Interviewer: The target is the protein SlyX homolog from Maricaulis maris: MIDTLQARLDEVEAHAAHQDKAVDDLNAVILDQREELDRLTRRVNVMLTRLEALEAAAPGPEVTKPPHY

The starting binder is: SEREEARRRGDAGEEFERKVKELAKEFREVARELRKAEKRMDKKLKKHKSPSAKKLRKAARELFGPNEAADALLEAADEILELA

In silico complex, binder last:
Amino acid sequence: MIDTLQARLDEVEAHAAHQDKAVDDLNAVILDQREELDRLTRRVNVMLTRLEALEAAAPGPEVTKPPHY
Amino acid sequence: SEREEARRRGDAGEEFERKVKELAKEFREVARELRKAEKRMDKKLKKHKSPSAKKLRKAARELFGPNEAADALLEAADEILELA
């Protein structure tokens, strides 16, 4: 028969282990998010380079845009 | 000839307009991916309701606030369309 003190210690240890796993799971989520954001950041940098090339290749500035009717 | 030169200017304008629209579309796509990534992360963090999960959710939103980045990308897409 497990005494009352031993039962309370077992409960605390189970809670600690559960919280440790939850922290590890949350860390993995955050690291996955960071990797995804890093990939999207690199994609944005390429897109900004393309924008600069488009601006340099834009038609002459004497009439910036014809009106659309 | 003037006719051939006018055709070349029209073709160049159409190509430029196509590239502008394609680039604006890419900015919007990245904005959508940022919002999806934030929602996926938040959903996973909410599964863990401990006080540690609450702190991590707050910290993650502060470090990876994709809504501001997504809004900036959408604004940039609108500005890019003005090039055409």

Designer: However plausible, all the structures and binding effects here are computed, not measured.

Interviewer: Is the A37L, F64Y, E82A, L83A variant an improvement or a regression in binding?

Designer: A large predicted regression, with no reliable pose. Originally, A37 in the binder's first helix rests against target E36, and F64 in its second against target I30 and L37. Crowding there is possible, but four mutations share the blame.

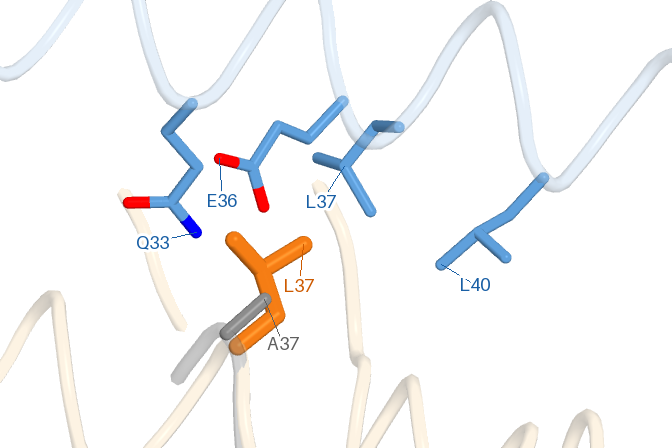
A37L beside target Q33, E36, L37 and L40, with the old side chain gray, the new orange and target residues blue. These views use one predicted model apiece and draw its polar contacts as dashes; only those that persist from model to model count as bonds in the text.

Interviewer: Could M41A, H48W, P66L and A84E cost the binder some grip?

Designer: Yes, the predicted grip loosens greatly. Binder M41 had met target Q33, and the binder's loop residue H48 had met target A22, D25 and L26. Where their replacements sit is uncertain.

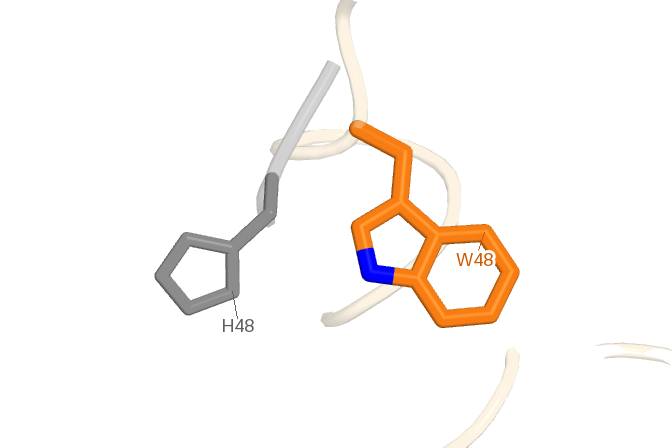
H48W, with the old binder laid onto the new pose.

Interviewer: Would F16H with H48M likely compromise the hold?

Designer: Yes, the modelled hold weakens. F16, in the binder's first helix, covers target L54, A58 and P59. Histidine is less hydrophobic, but without a trustworthy pose the cause stays open.

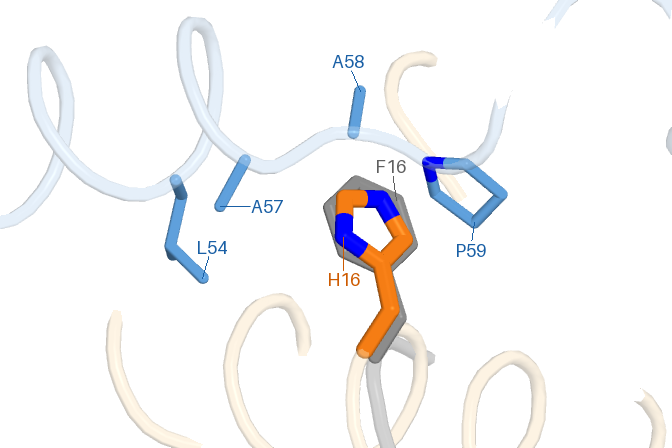
F16H near target L54, A58 and P59.

Interviewer: Is A37S with H48M an advance or a setback?

Designer: Neither; it is predicted on par, so the start remains the running best. Serine keeps alanine's packing against target E36 and adds hydrogen bonds to Q33 and E36. Methionine retains target D25 and L26 but loses A22.

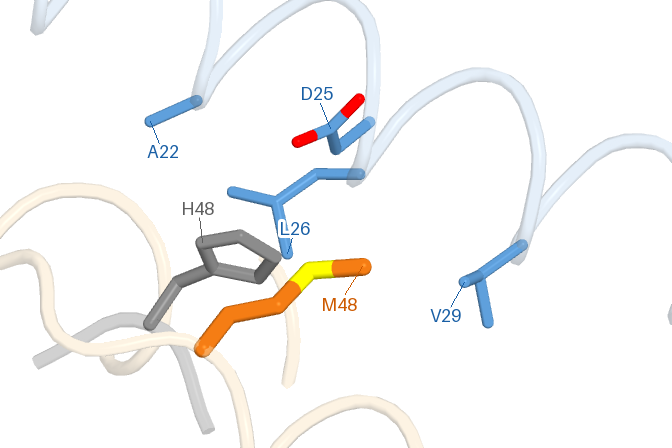
H48M near target A22, D25 and L26.

Interviewer: Could K19V, L23Y, L34W and L56Y loosen the grip?

Designer: Yes, predicted binding falls, and the pose becomes unclear. Binder L23 had fitted against target M47, R50 and L51, while binder L34 and L56 met target L40 and L26 respectively. Three large rings together may not fit.

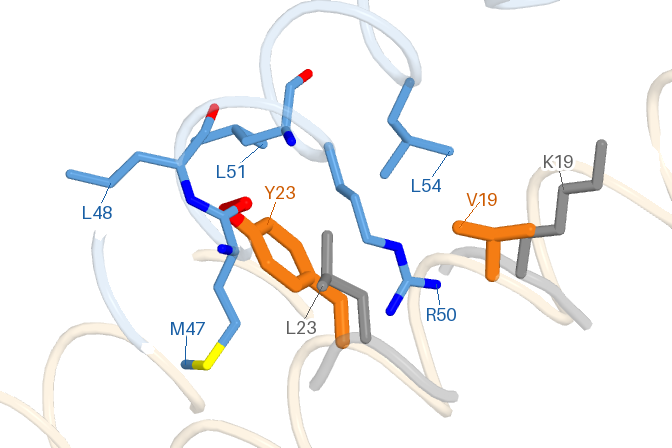
L23Y and K19V near target M47, R50, L51 and L54.

Interviewer: Would F16H with L34F compromise the hold?

Designer: Slightly, by prediction. Binder F34 reaches target L37 as well as L40, but binder H16 only grazes target L54 and gives up A58 and P59. That loss may outweigh the gain.

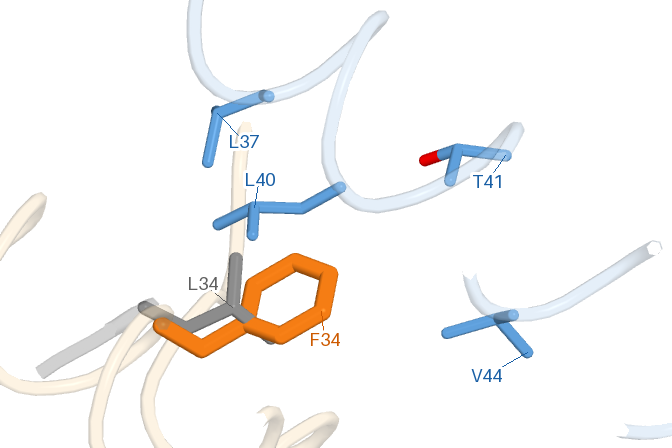
L34F near target L37 and L40.

Interviewer: Do F27M, A37I, E82A and L83A improve on the running best or fall behind?

Designer: They fall far behind in predicted binding, with no dependable pose. Binder F27 had lain against target M47. A larger residue at binder position 37 is again suspect, though E82A and L83A also recur from the first round.

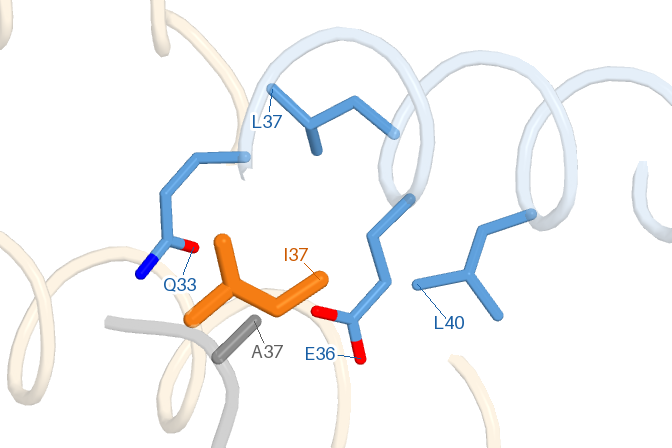
A37I near target Q33, E36 and L40.

Interviewer: Could L34F with H48M cost some grip?

Designer: No, the computed grip stays about the same. Binder F34 adds target L37, and binder M48 keeps histidine's partners. Elsewhere gains and losses may cancel: binder M41 picks up target I30 as binder F64 releases it.

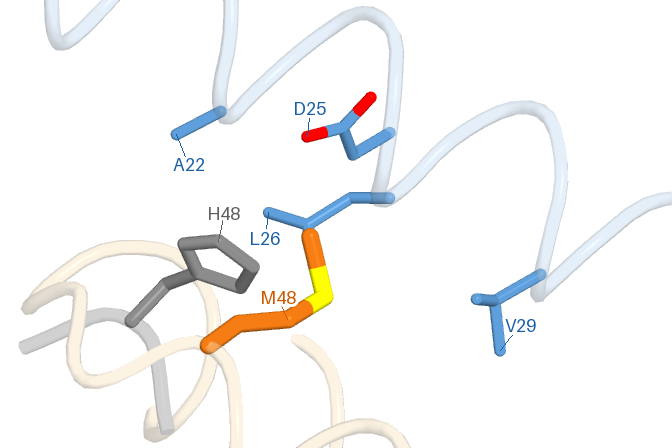
H48M beside target A22, D25 and L26.

Interviewer: Would F64K with L83A likely weaken the hold?

Designer: Yes, the predicted loss is large. Binder L83 only brushes the target, whereas binder F64 covers target I30 and L37. Charged lysine probably suits that hydrophobic patch poorly, though no firm pose confirms it.

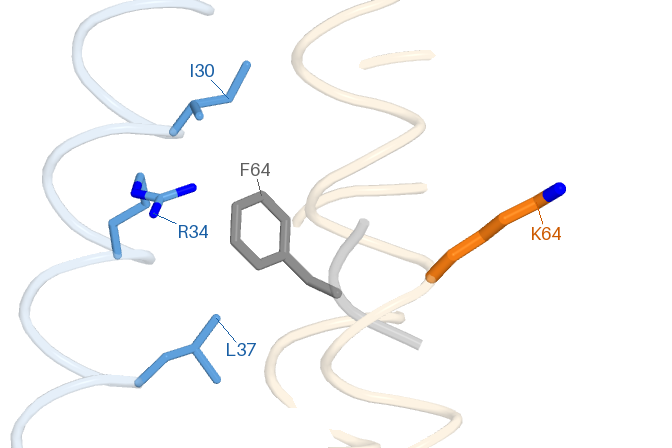
F64K near target I30, R34 and L37.

Interviewer: Is V20M with A84D an improvement or a regression?

Designer: A predicted regression. Binder V20 sits against target L54, and the binder's terminal A84 skims target K65 and H68. Methionine may be too long, but the new arrangement is unresolved.

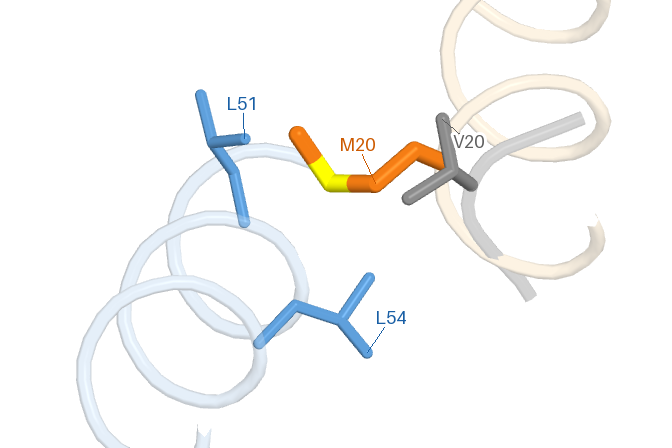
V20M near target L51 and L54.

Interviewer: Could I80V with A84Q cost the binder grip?

Designer: Yes, the modelled grip loosens, leaving no credible pose. I80, in the binder's third helix, meets target L51. Shorter valine may not reach, although this round also changes the terminal alanine.

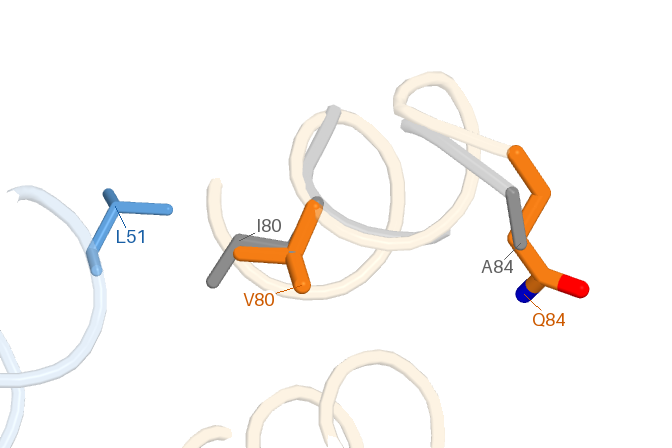
I80V and A84Q, with target L51.

Interviewer: Would D11E, H48E, F64A and L73K compromise the hold?

Designer: Severely, the prediction says. The new contacts are unknown, but F64A removes the ring covering target I30 and L37, L73K puts charge where leucine met target V44, and H48E could repel target D25.

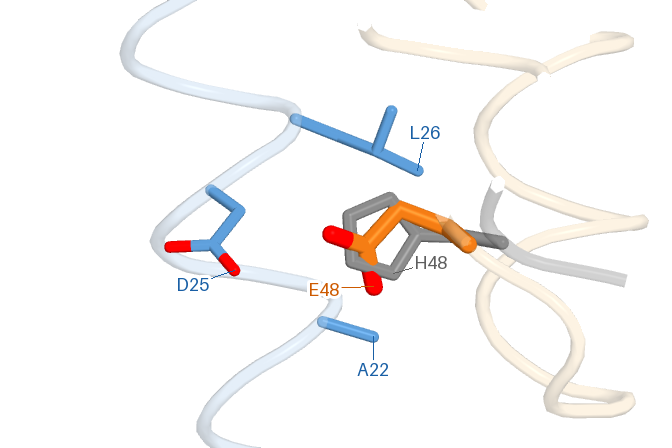
H48E near target A22, D25 and L26.

Interviewer: Is F16Y with H48E a step forward or back?

Designer: Back, in predicted binding, with the placement in doubt. Tyrosine adds a hydroxyl to the ring that faced target L54, A58 and P59, and glutamate again risks repelling target D25. Either could matter.

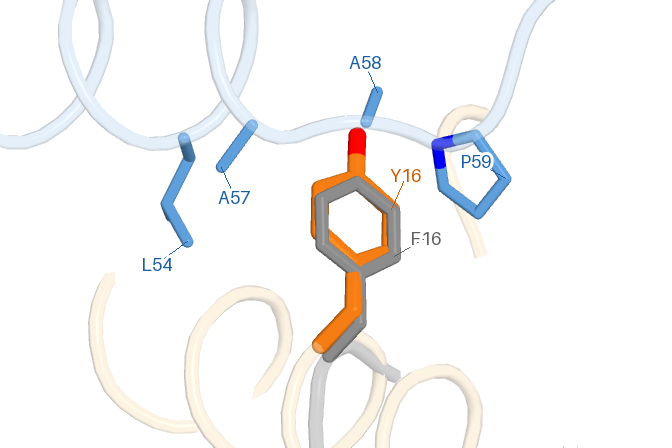
F16Y near target L54, A58 and P59.

Interviewer: Could A37H with E82L loosen the grip?

Designer: Yes, it is expected to loosen, and no clear pose emerges. Binder E82 has no lasting target contact, so suspicion falls on bulk beside target E36, as with leucine and isoleucine.

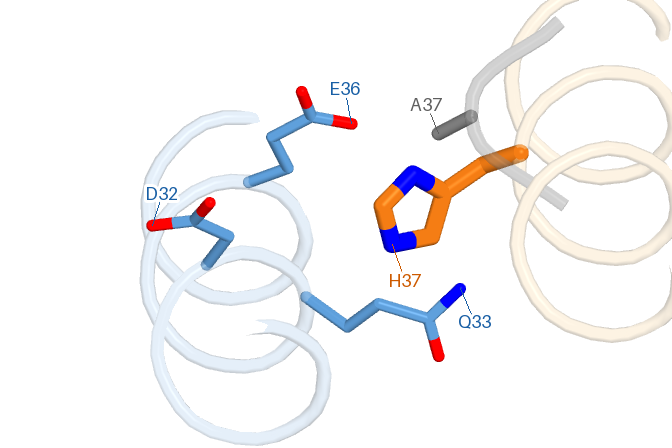
A37H near target D32, Q33 and E36.

Interviewer: Would L34F, A37S, E38D and H48M likely compromise the hold?

Designer: Unlikely; the predicted hold tightens, and this becomes the running best. Binder F34 adds target L37, binder S37 hydrogen-bonds to target Q33 and E36, and binder M48 rests on target D25 and L26. Binder D38, like the glutamate before it, hardly meets target Q33. Earlier pairings were neutral, so either the combination or E38D may be responsible.

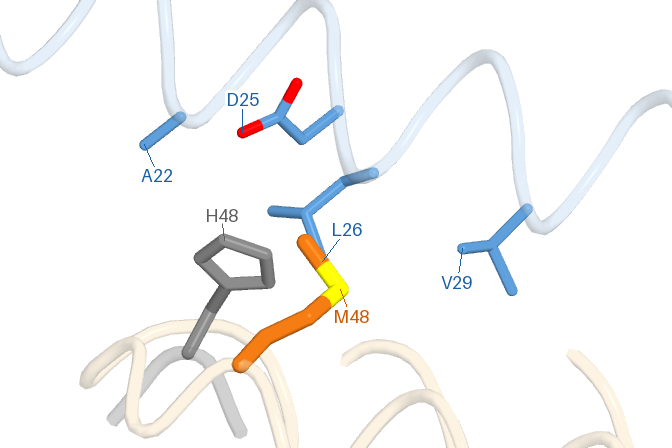
H48M alongside target D25 and L26.

Interviewer: Against that design, are F16H, V20A, L56V and L74D an improvement or a regression?

Designer: Neither; predicted binding is on par, and they are set aside. Binder H16 keeps phenylalanine's partners and hydrogen-bonds to the backbone of target L54. Perhaps offsetting that, binder A20 nearly loses target L54, and binder V56 loses target I30.

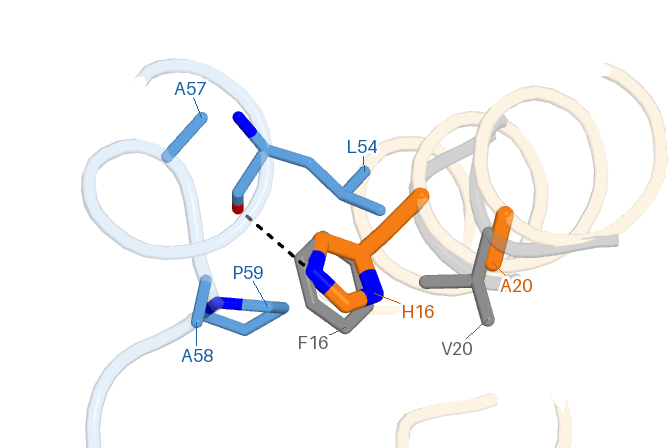
F16H and V20A near target L54, A58 and P59.

Interviewer: Could F16Y with F34M cost some grip?

Designer: Yes, the computed grip loosens. Tyrosine additionally reaches target T64, but methionine gives up target L37, keeping only L40. Binder E26 also loses a salt bridge to target R43. Those losses may dominate.

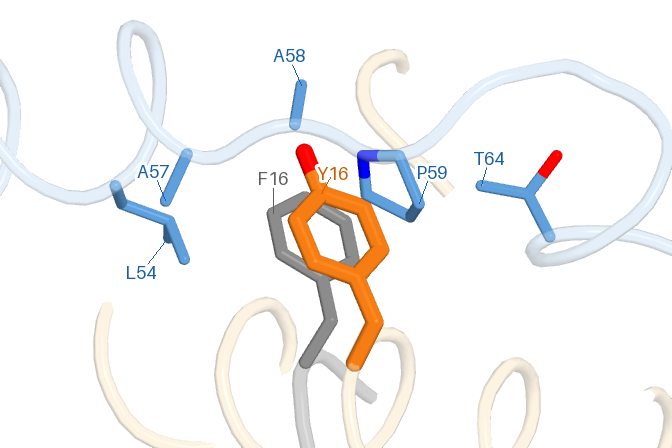
F16Y near target L54, P59 and T64.

Interviewer: Would F16H with P66A compromise the hold?

Designer: Unlikely; the modelled hold tightens, and both carry forward. Histidine keeps target L54, A58 and P59, while binder A66 just grazes target L37, where proline had no stable contact. Contacts explain little here. Replacing proline may steady the binder's third helix, but neither mutation is tested alone.

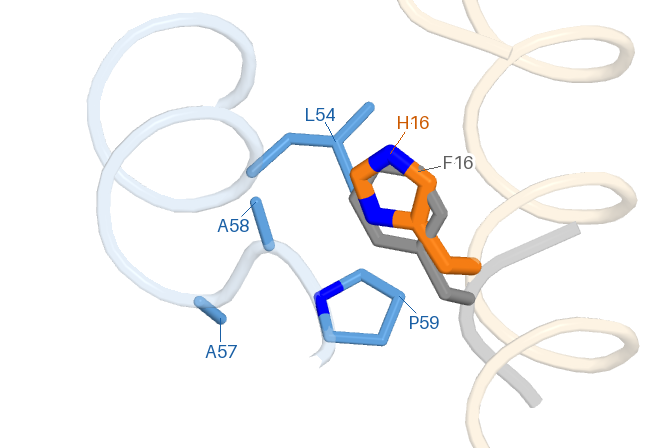
F16H beside target L54, A58 and P59.

Interviewer: Is L56V with L74D an improvement or a regression over the running best?

Designer: A slight predicted improvement, and both are kept. In the binder's second helix, valine meets target L26 as leucine did. Position 74, in its third, makes no persistent target contact either way, so the contacts leave this gain unexplained.

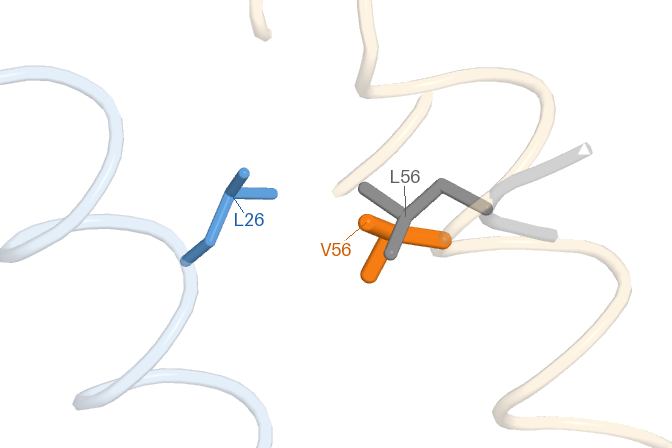
L56V near target L26.

Interviewer: Which design is best overall?

Designer: The one carrying F16H, L34F, A37S, E38D, H48M, L56V, P66A and L74D: SEREEARRRGDAGEEHERKVKELAKEFREVAREFRKSDKRMDKKLKKMKSPSAKKVRKAARELFGANEAADALDEAADEILELA

It is predicted to bind far better than the start, with moderate confidence in the interface.

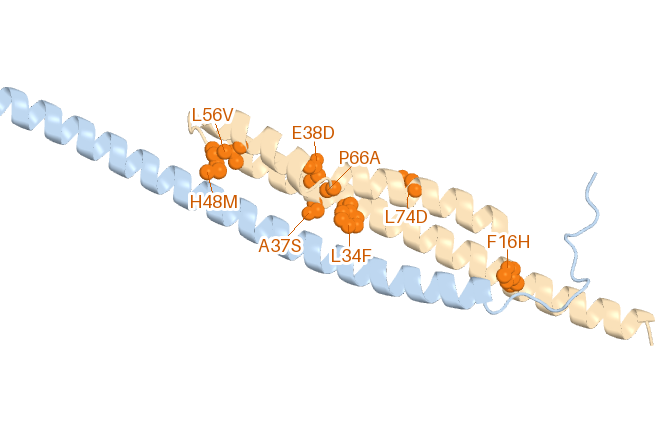
The final complex, with the target pale blue, the binder pale orange and changed side chains as orange spheres.

Interviewer: What does this target want from a binder?

Designer: The predictions favor hydrophobic cover along its helical surface. Binder M48 and V56 meet target L26, and binder F34 and F64 set aromatic rings around target L37. Farther along, binder L73 meets target V44, binder F27 and V30 meet target M47, and binder L23 and I80 meet target L51. Binder H16 and V20 cover target L54, though histidine's showing depends on the accompanying mutations.

They also favor polar partners alongside: a small serine at binder 37 for target Q33 and E36, binder R40 for target E36, and binder E26 and E29 for target R43, with the former also reaching R50.

They argue against bulk at binder 37, replacing binder F64, tyrosine at binder 16, and glutamate or tryptophan at binder 48. Every round combines mutations, so each of these preferences remains an inference.